# A minibinder at the surface of an ester cyclase

The target is an ester cyclase from Brevifollis gellanilyticus: MTAVRQTCNLAGMSQPLTPRQVATQWFQRIWNERDESTITELMAPDAHGTHEGGVESHGPEDFKNFFRDLIRTFPDMRIELLDTVAEGEKVFVRWKAKGTHQGDNFGITATQQPHEFCGVSWLVVRDGRIVEGGDCWNLHGLISRMAAAA

The starting binder has 71 residues: QSEDQELLERVFENAKKKKNYTFLYYAAGSFFQAVKNDPSYDQEFFKDLFNEALDLYYKKKGKKRPEYKLR

A model of the two together, with the target as the first chain:
């Protein structure tokens, strides 16, 4: 379903998406539907991210680049949301990703083997848009397992 | 630790060839975080590659590299 940034309240007035709604649309549309426009739609232009490996990102273009790299490596990637917990402006998501190693853009010859990896992401949502966020997973471990399978 | 060094070097070479500096930043950072508190690893090797990855990343963006505190 194409995301709508706002929903109506009982009085028929438009309301911003909640942090939970933003998180659900973010993961589903980006990773399961490959809808890159979601990144610009739901992320504030000056949003700041703190990610795996101590990486810091600034704005939607940085996330688009990351998205493209993962999809080139795992063109069939799917993500499953295991838990979502929201309070105030914050939402935390525990997820599992699955994909087949079909690209060599990580510097490892594609093995055609399936891989899974898990992680946690968090978002700070204001006025229906992500203004801050991050993730914690294990890219070193994933790269190591992919290399061992080659 | 030599396996991690060799693997990161291969990742580095491929990413530089393809000009994929976003992935290089993530990979170099993740490898450094995995080893930074283990004195059996050559910390300076991973730290140097992380700094090079940062330099390449911000050079591609046409922006000045901010001062990051390595943790």

The site on the target combines a strand region from His51 to His58, a helix carrying Asp62, Asn65, Phe66 and Asp69, a loop from Asp104 to Ile108, and another helix carrying Leu139, His140 and Ile143. The binder lays its helix 2 across this surface, with helices 1 and 3 on the flanks. All structures and binding outcomes here are predictions, with no experimental measurements behind them.

Each variant is compared with the parent sequence, meaning the best design so far. Swaps always refer to binder residues.

## The aromatic face of helix 2 and its flanks

Under Val11Trp + Phe23Tyr, predicted binding to the target is far worse. In the parent, Val11 on helix 1 only grazes the target's Phe106 and Ile143, while Phe23 on helix 2 rests against its Asp69, Phe106, Leu139 and Ile143. The variant cannot be placed reliably, so there are no new contacts to read. Both swaps add bulk beside the same target residues, which suggests crowding, but neither can be blamed individually.

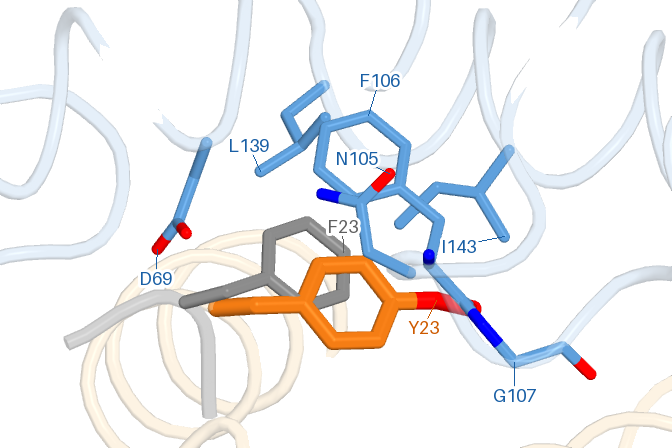
Phe23Tyr near the target's Asp69, Phe106, Leu139 and Ile143, with the old side chain gray, the new one orange and target residues blue. Dashes in these pictures mark polar contacts in a single prediction; the discussion ignores those that don't recur across predictions.

Honestly, the Tyr26Leu variant looks like a large step backward in predicted binding. Tyr26, in helix 2, lies against the target's His51, Val55 and Phe66. Leucine keeps Val55 and Phe66 and picks up Leu139, but loses His51. Hydrophobic contact alone seems insufficient here, and the shorter side chain may simply lack the reach.

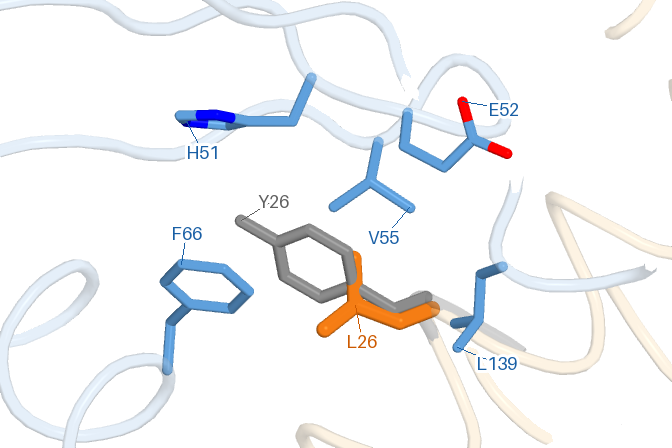
Tyr26Leu among the target's His51, Val55, Phe66 and Leu139.

Once Asn20Asp + Lys61Tyr is made, the binder is expected to grip the target more loosely than the parent does. Asn20, in the loop before helix 2, hydrogen-bonds to the target's Asp69. Aspartate finds contacts with the target's Asn105 and Phe106 backbone, but puts one negative charge beside another. On helix 3, Tyr61 trades the lysine's salt bridge with the target's Asp62 for packing against Asn65. Either loss of complementarity could explain the result.

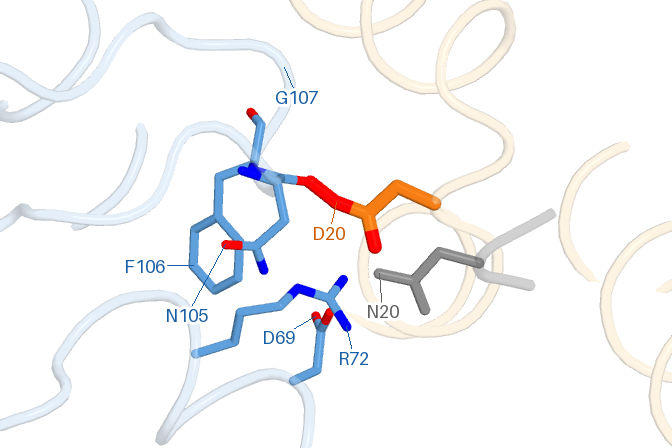
Asn20Asp near the target's Asp69, Arg72, Asn105 and Phe106.

Now, when it comes to Phe31Lys, modelled binding gets much worse. The helix 2 phenylalanine covers the target's His140 and Ile143, whereas lysine holds only His140. The binder's Leu7 also leaves Ile143, and its Asp4 loses a hydrogen bond to His140. A flexible, charged chain is probably a poor cover for this hydrophobic patch.

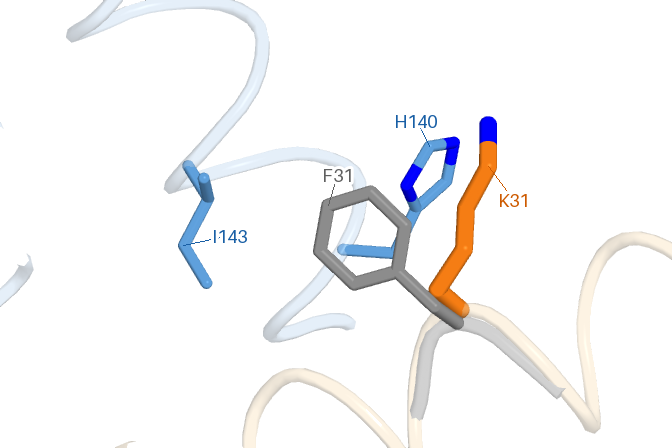
Phe31Lys beside the target's His140 and Ile143.

Phe23Trp + Tyr26Lys is worth a look, because it sharply impairs predicted binding. Trp23 reaches the target's Phe66, Leu70 and Trp137 but gives up Ile143. Lys26 retains only the target's Val55, losing His51 and Phe66, and the binder shifts on the surface. The swaps cannot be separated, but the tryptophan's new contacts do not add up to a better design.

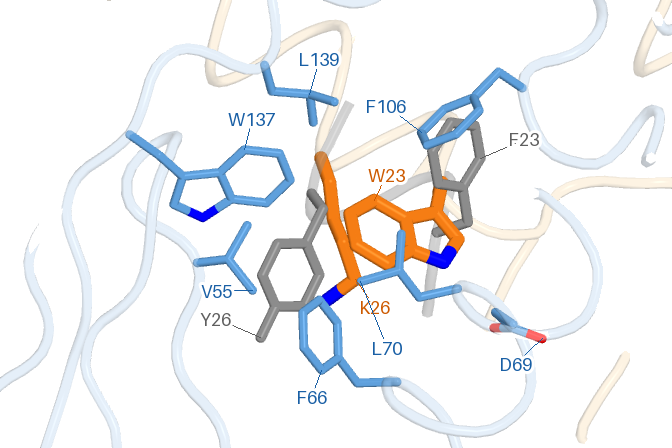
Phe23Trp + Tyr26Lys with the target's Val55, Phe66, Asp69, Leu70, Phe106, Trp137 and Leu139.

Computed for Lys18Thr + Tyr26Val: weaker binding to the target. Lys18, on helix 1, forms a salt bridge and a backbone hydrogen bond with the target's Asp104, while the short threonine makes no lasting contact. Val26 touches the target's Val55 and Leu139 but misses His51 and Phe66. Both positions give something up, so both may contribute.

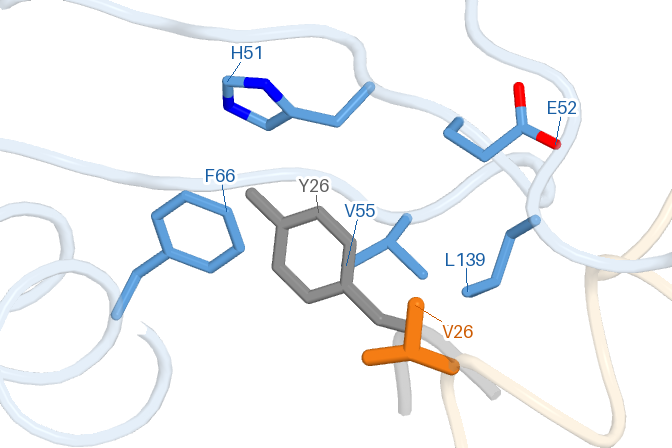
Tyr26Val among the target's His51, Val55, Phe66 and Leu139.

Under Tyr26Ile, predicted binding is far worse. Like leucine, isoleucine meets the target's Val55, Phe66 and Leu139 without reaching His51, and here the binder also shifts. Every replacement at position 26 so far has lost His51, which suggests that this contact matters. The contacts do not explain why the valine-containing variant suffers less.

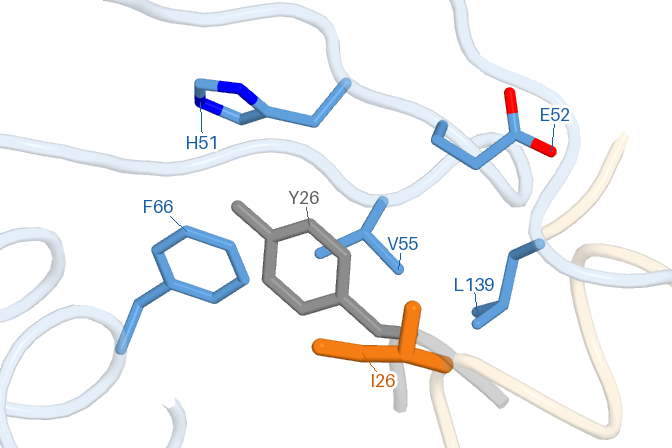
Tyr26Ile among the target's His51, Val55, Phe66 and Leu139.

## Helix 2 along the target's strand and His140

Honestly, the Gly29Leu variant looks like a major step backward in the predictions. Gly29 sits in helix 2, just brushing the target's Gly53, and with leucine no dependable arrangement of the complex emerges. A position with little contact can still matter: having no side chain may be what lets the helix approach so closely.

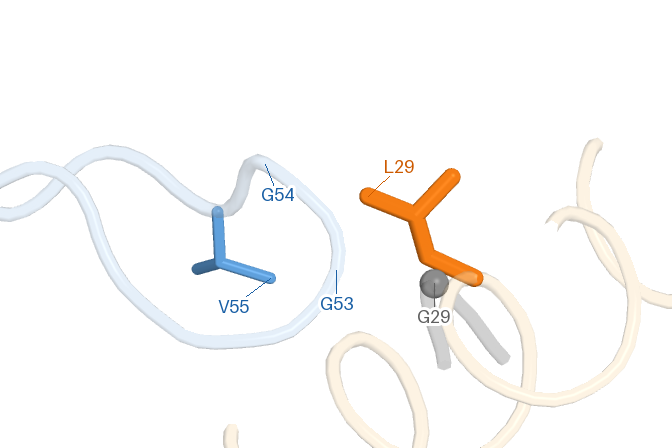
Gly29Leu facing the target's Gly53, Gly54 and Val55.

Once Tyr25Glu + Phe31Met is made, the binder is predicted to grip far more loosely than the parent does. Tyr25 normally leans on the target's Val55 and hydrogen-bonds to the backbone of Glu56, while Phe31 covers its His140 and Ile143. The variant's position on the target is uncertain. Removing both rings and bringing an acid near Glu56 are plausible causes that this pair cannot distinguish.

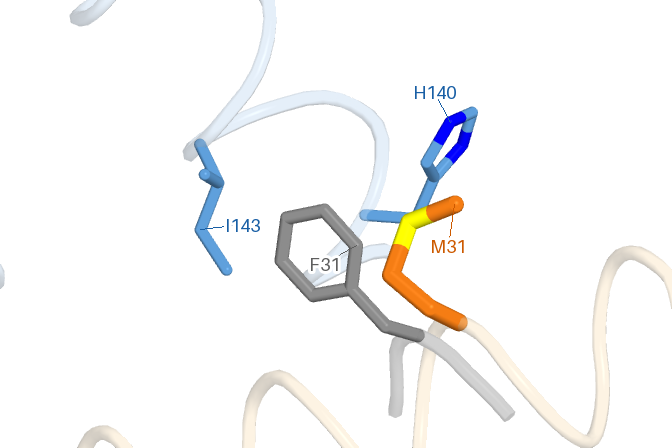
Phe31Met beside the target's His140 and Ile143.

Now, when it comes to Ser30Asp, computed binding gets much worse. The small serine nestles against the target's Glu52, Leu139 and His140, hydrogen-bonding to Glu52 and the His140 backbone. Aspartate yields no trustworthy model of the complex. It probably suffers from being larger and from offering Glu52 a like charge in place of a hydrogen-bond donor.

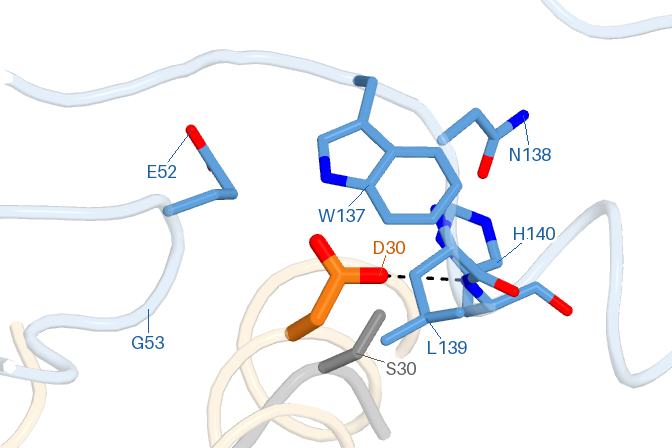
Ser30Asp near the target's Glu52, Leu139 and His140.

Phe31Leu is worth a look, because it severely impairs modelled binding. Leucine preserves the hydrophobic character of the position, yet the binder no longer settles convincingly on the target. The inference is that the target's His140 and Ile143 favor the size and flat shape of the ring as well as its oiliness. The starting design remains the parent sequence.

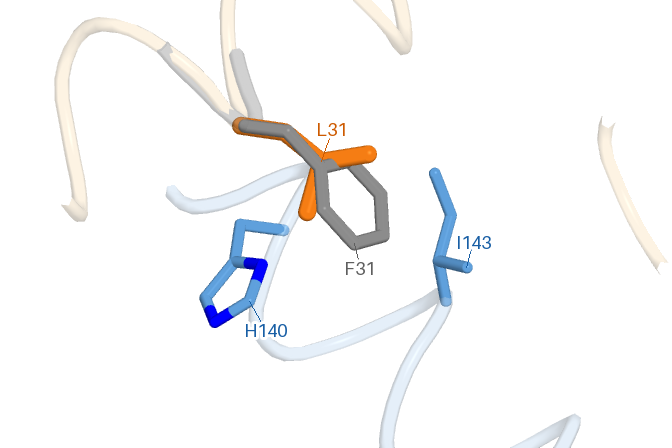
Phe31Leu beside the target's His140 and Ile143.

## Helices 2 and 3 and the target's polar residues

Computed for Lys61Arg: essentially unaltered binding to the target. Both side chains reach from helix 3 to form a salt bridge with the target's Asp62, so the positive charge seems to matter more than the group carrying it. The parent keeps its lysine.

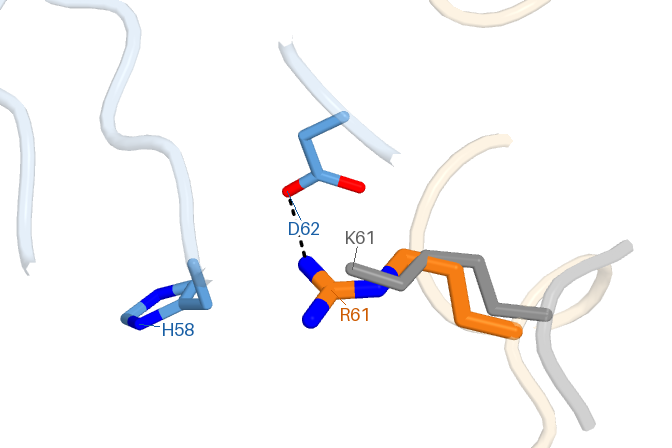
Lys61Arg near the target's His58 and Asp62.

Under Tyr26Arg, predicted binding is better. Arginine lets go of the target's Val55 but keeps both His51 and Phe66, which none of the earlier replacements does, including the lysine paired with Trp23. Its length and flat guanidinium group may stand in for the tyrosine ring. The acidic Glu52 and Asp135 of the target lie nearby and could favor the charge, although no salt bridge appears.

Elsewhere, the binder's Tyr25 gains packing on the target's Glu56, and its Tyr58 engages Glu56 and His58, while its Phe23 loses a backbone hydrogen bond to Asp69. Some of the benefit may therefore be indirect. This variant becomes the parent sequence.

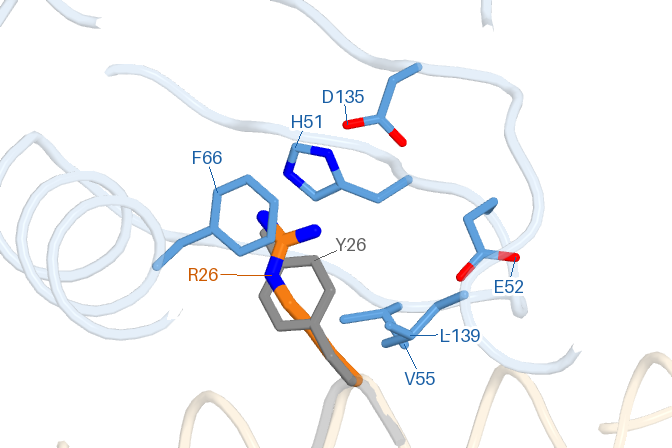
Tyr26Arg among the target's His51, Glu52, Val55, Phe66 and Asp135.

Honestly, the Phe31Met variant, now a single swap on the Arg26 parent, looks like a step backward in predicted binding. Methionine keeps the target's His140 but loses Ile143, and the binder shifts. As with lysine here, the binder's Leu7 leaves Ile143 and its Asp4 loses the hydrogen bond to His140. The ring may thus help seat helix 1 as well.

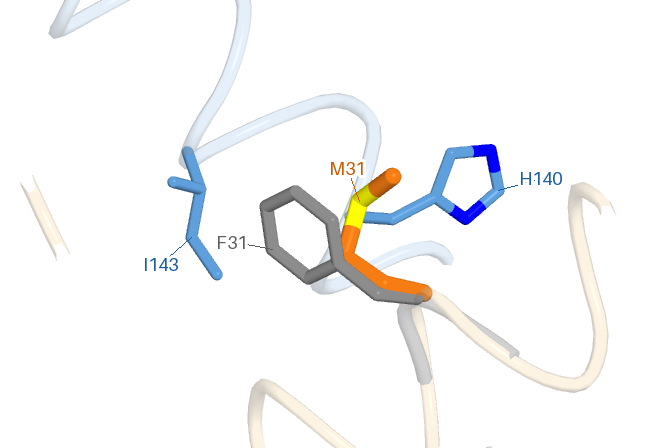
Phe31Met beside the target's His140 and Ile143.

Once Phe23Gln + Tyr68Leu is made, the binder is expected to grip the target more tightly than the parent does. In this parent, Phe23 packs only against the target's Phe106. Glutamine keeps that contact, rests against Asp69, and hydrogen-bonds to Asp69 and the Asn105 backbone. The binder's Thr22 also gains a hydrogen bond to the target's Asn65.

In the binder's tail, Tyr68 only skims the target's Glu56, and Leu68 has no persistent contact. An amide that suits its polar neighbors is the likelier explanation, but neither swap is tested alone. Both are carried into the new parent sequence.

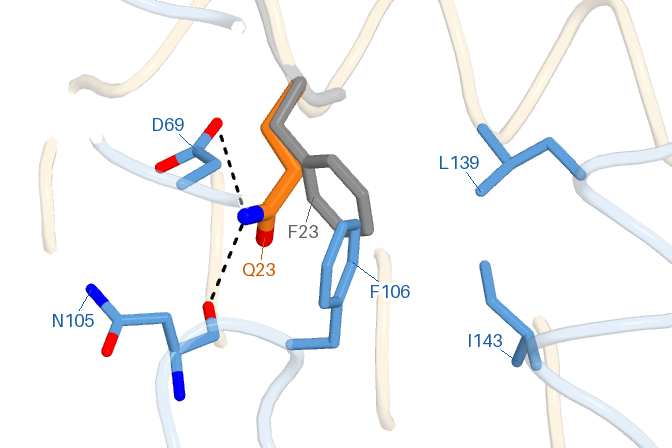
Phe23Gln among the target's Asp69, Asn105, Phe106, Leu139 and Ile143.

## Helix 1 and the close approach of helix 2

Now, when it comes to Glu3Pro, predicted binding stays about where it was. Neither residue holds a contact with the target, and proline is often tolerated at the start of a helix. Other contacts rearrange, with the binder's Val11 moving from the target's Ile143 to Phe106, to no clear net effect. The swap is not kept.

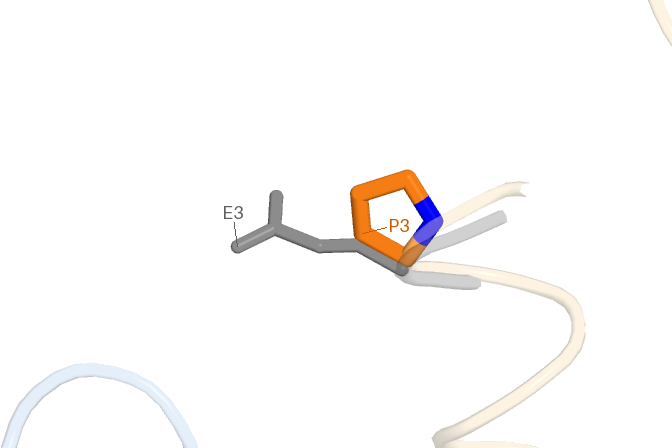
Glu3Pro, with no target residue close enough to be drawn.

Val11Leu is worth a look, because it impairs computed binding. Leucine keeps the valine's contact with the target's Ile143 and adds Phe106. However, the binder's Leu7 loses the target's Ser144, and its Tyr57 loses a hydrogen bond to the His58 backbone. The extra bulk may nudge the binder off its seat, though the contacts alone do not settle this.

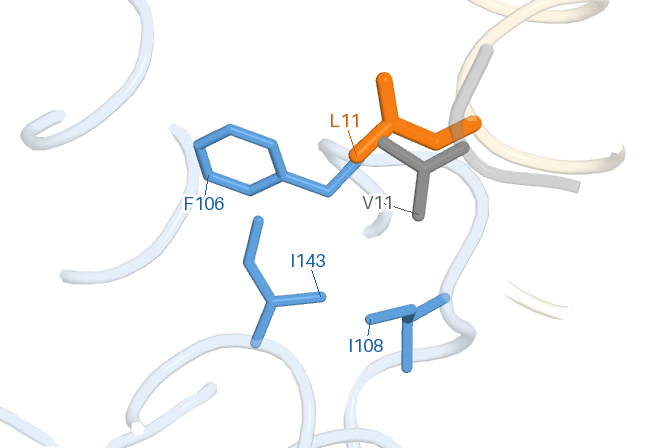
Val11Leu near the target's Phe106, Ile108 and Ile143.

Computed for Gly29Glu: much weaker binding to the target. Glycine lightly touches the target's Gly53 and Val55, and glutamate leaves the placement of the binder unresolved. Since neutral leucine has the same effect, lack of room is a likelier common cause than charge.

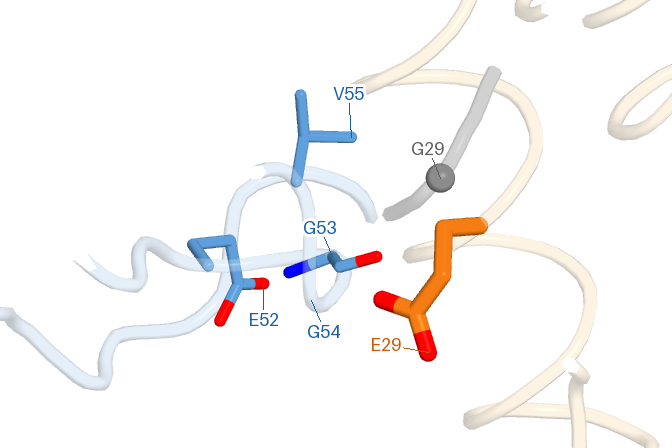
Gly29Glu facing the target's Glu52, Gly53, Gly54 and Val55.

## The whole interface

The best design carries Phe23Gln + Tyr26Arg + Tyr68Leu: QSEDQELLERVFENAKKKKNYTQLYRAAGSFFQAVKNDPSYDQEFFKDLFNEALDLYYKKKGKKRPELKLR

It is predicted to bind far better than the starting design, and its interface is modelled with confidence.

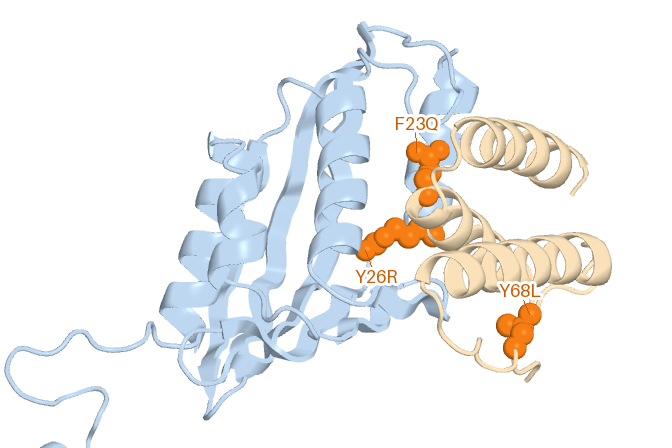
The final complex, with the target pale blue, the binder pale orange and the side chains that differ from the start as orange spheres.

The predictions favor a binder whose helix 2 carries the interface. Position 26 wants a long side chain with a flat end that reaches the target's His51 and Phe66, with arginine ahead of tyrosine. Position 31 wants phenylalanine over the target's His140 and Ile143. Gly29 and Ser30 are best left small, with the serine hydrogen-bonding to the target's Glu52.

On evidence from paired swaps, the predictions also favor Gln23 and Asn20 as neutral partners for the target's Asp69, and Tyr25 along its strand. On the flanks, valine suits position 11, and either lysine or arginine suits position 61 opposite the target's Asp62.

They disfavor short aliphatic residues at binder position 26, lysine, leucine or methionine at 31, added bulk at 11 or 29, and acidic side chains facing the target's Glu52 or Asp69.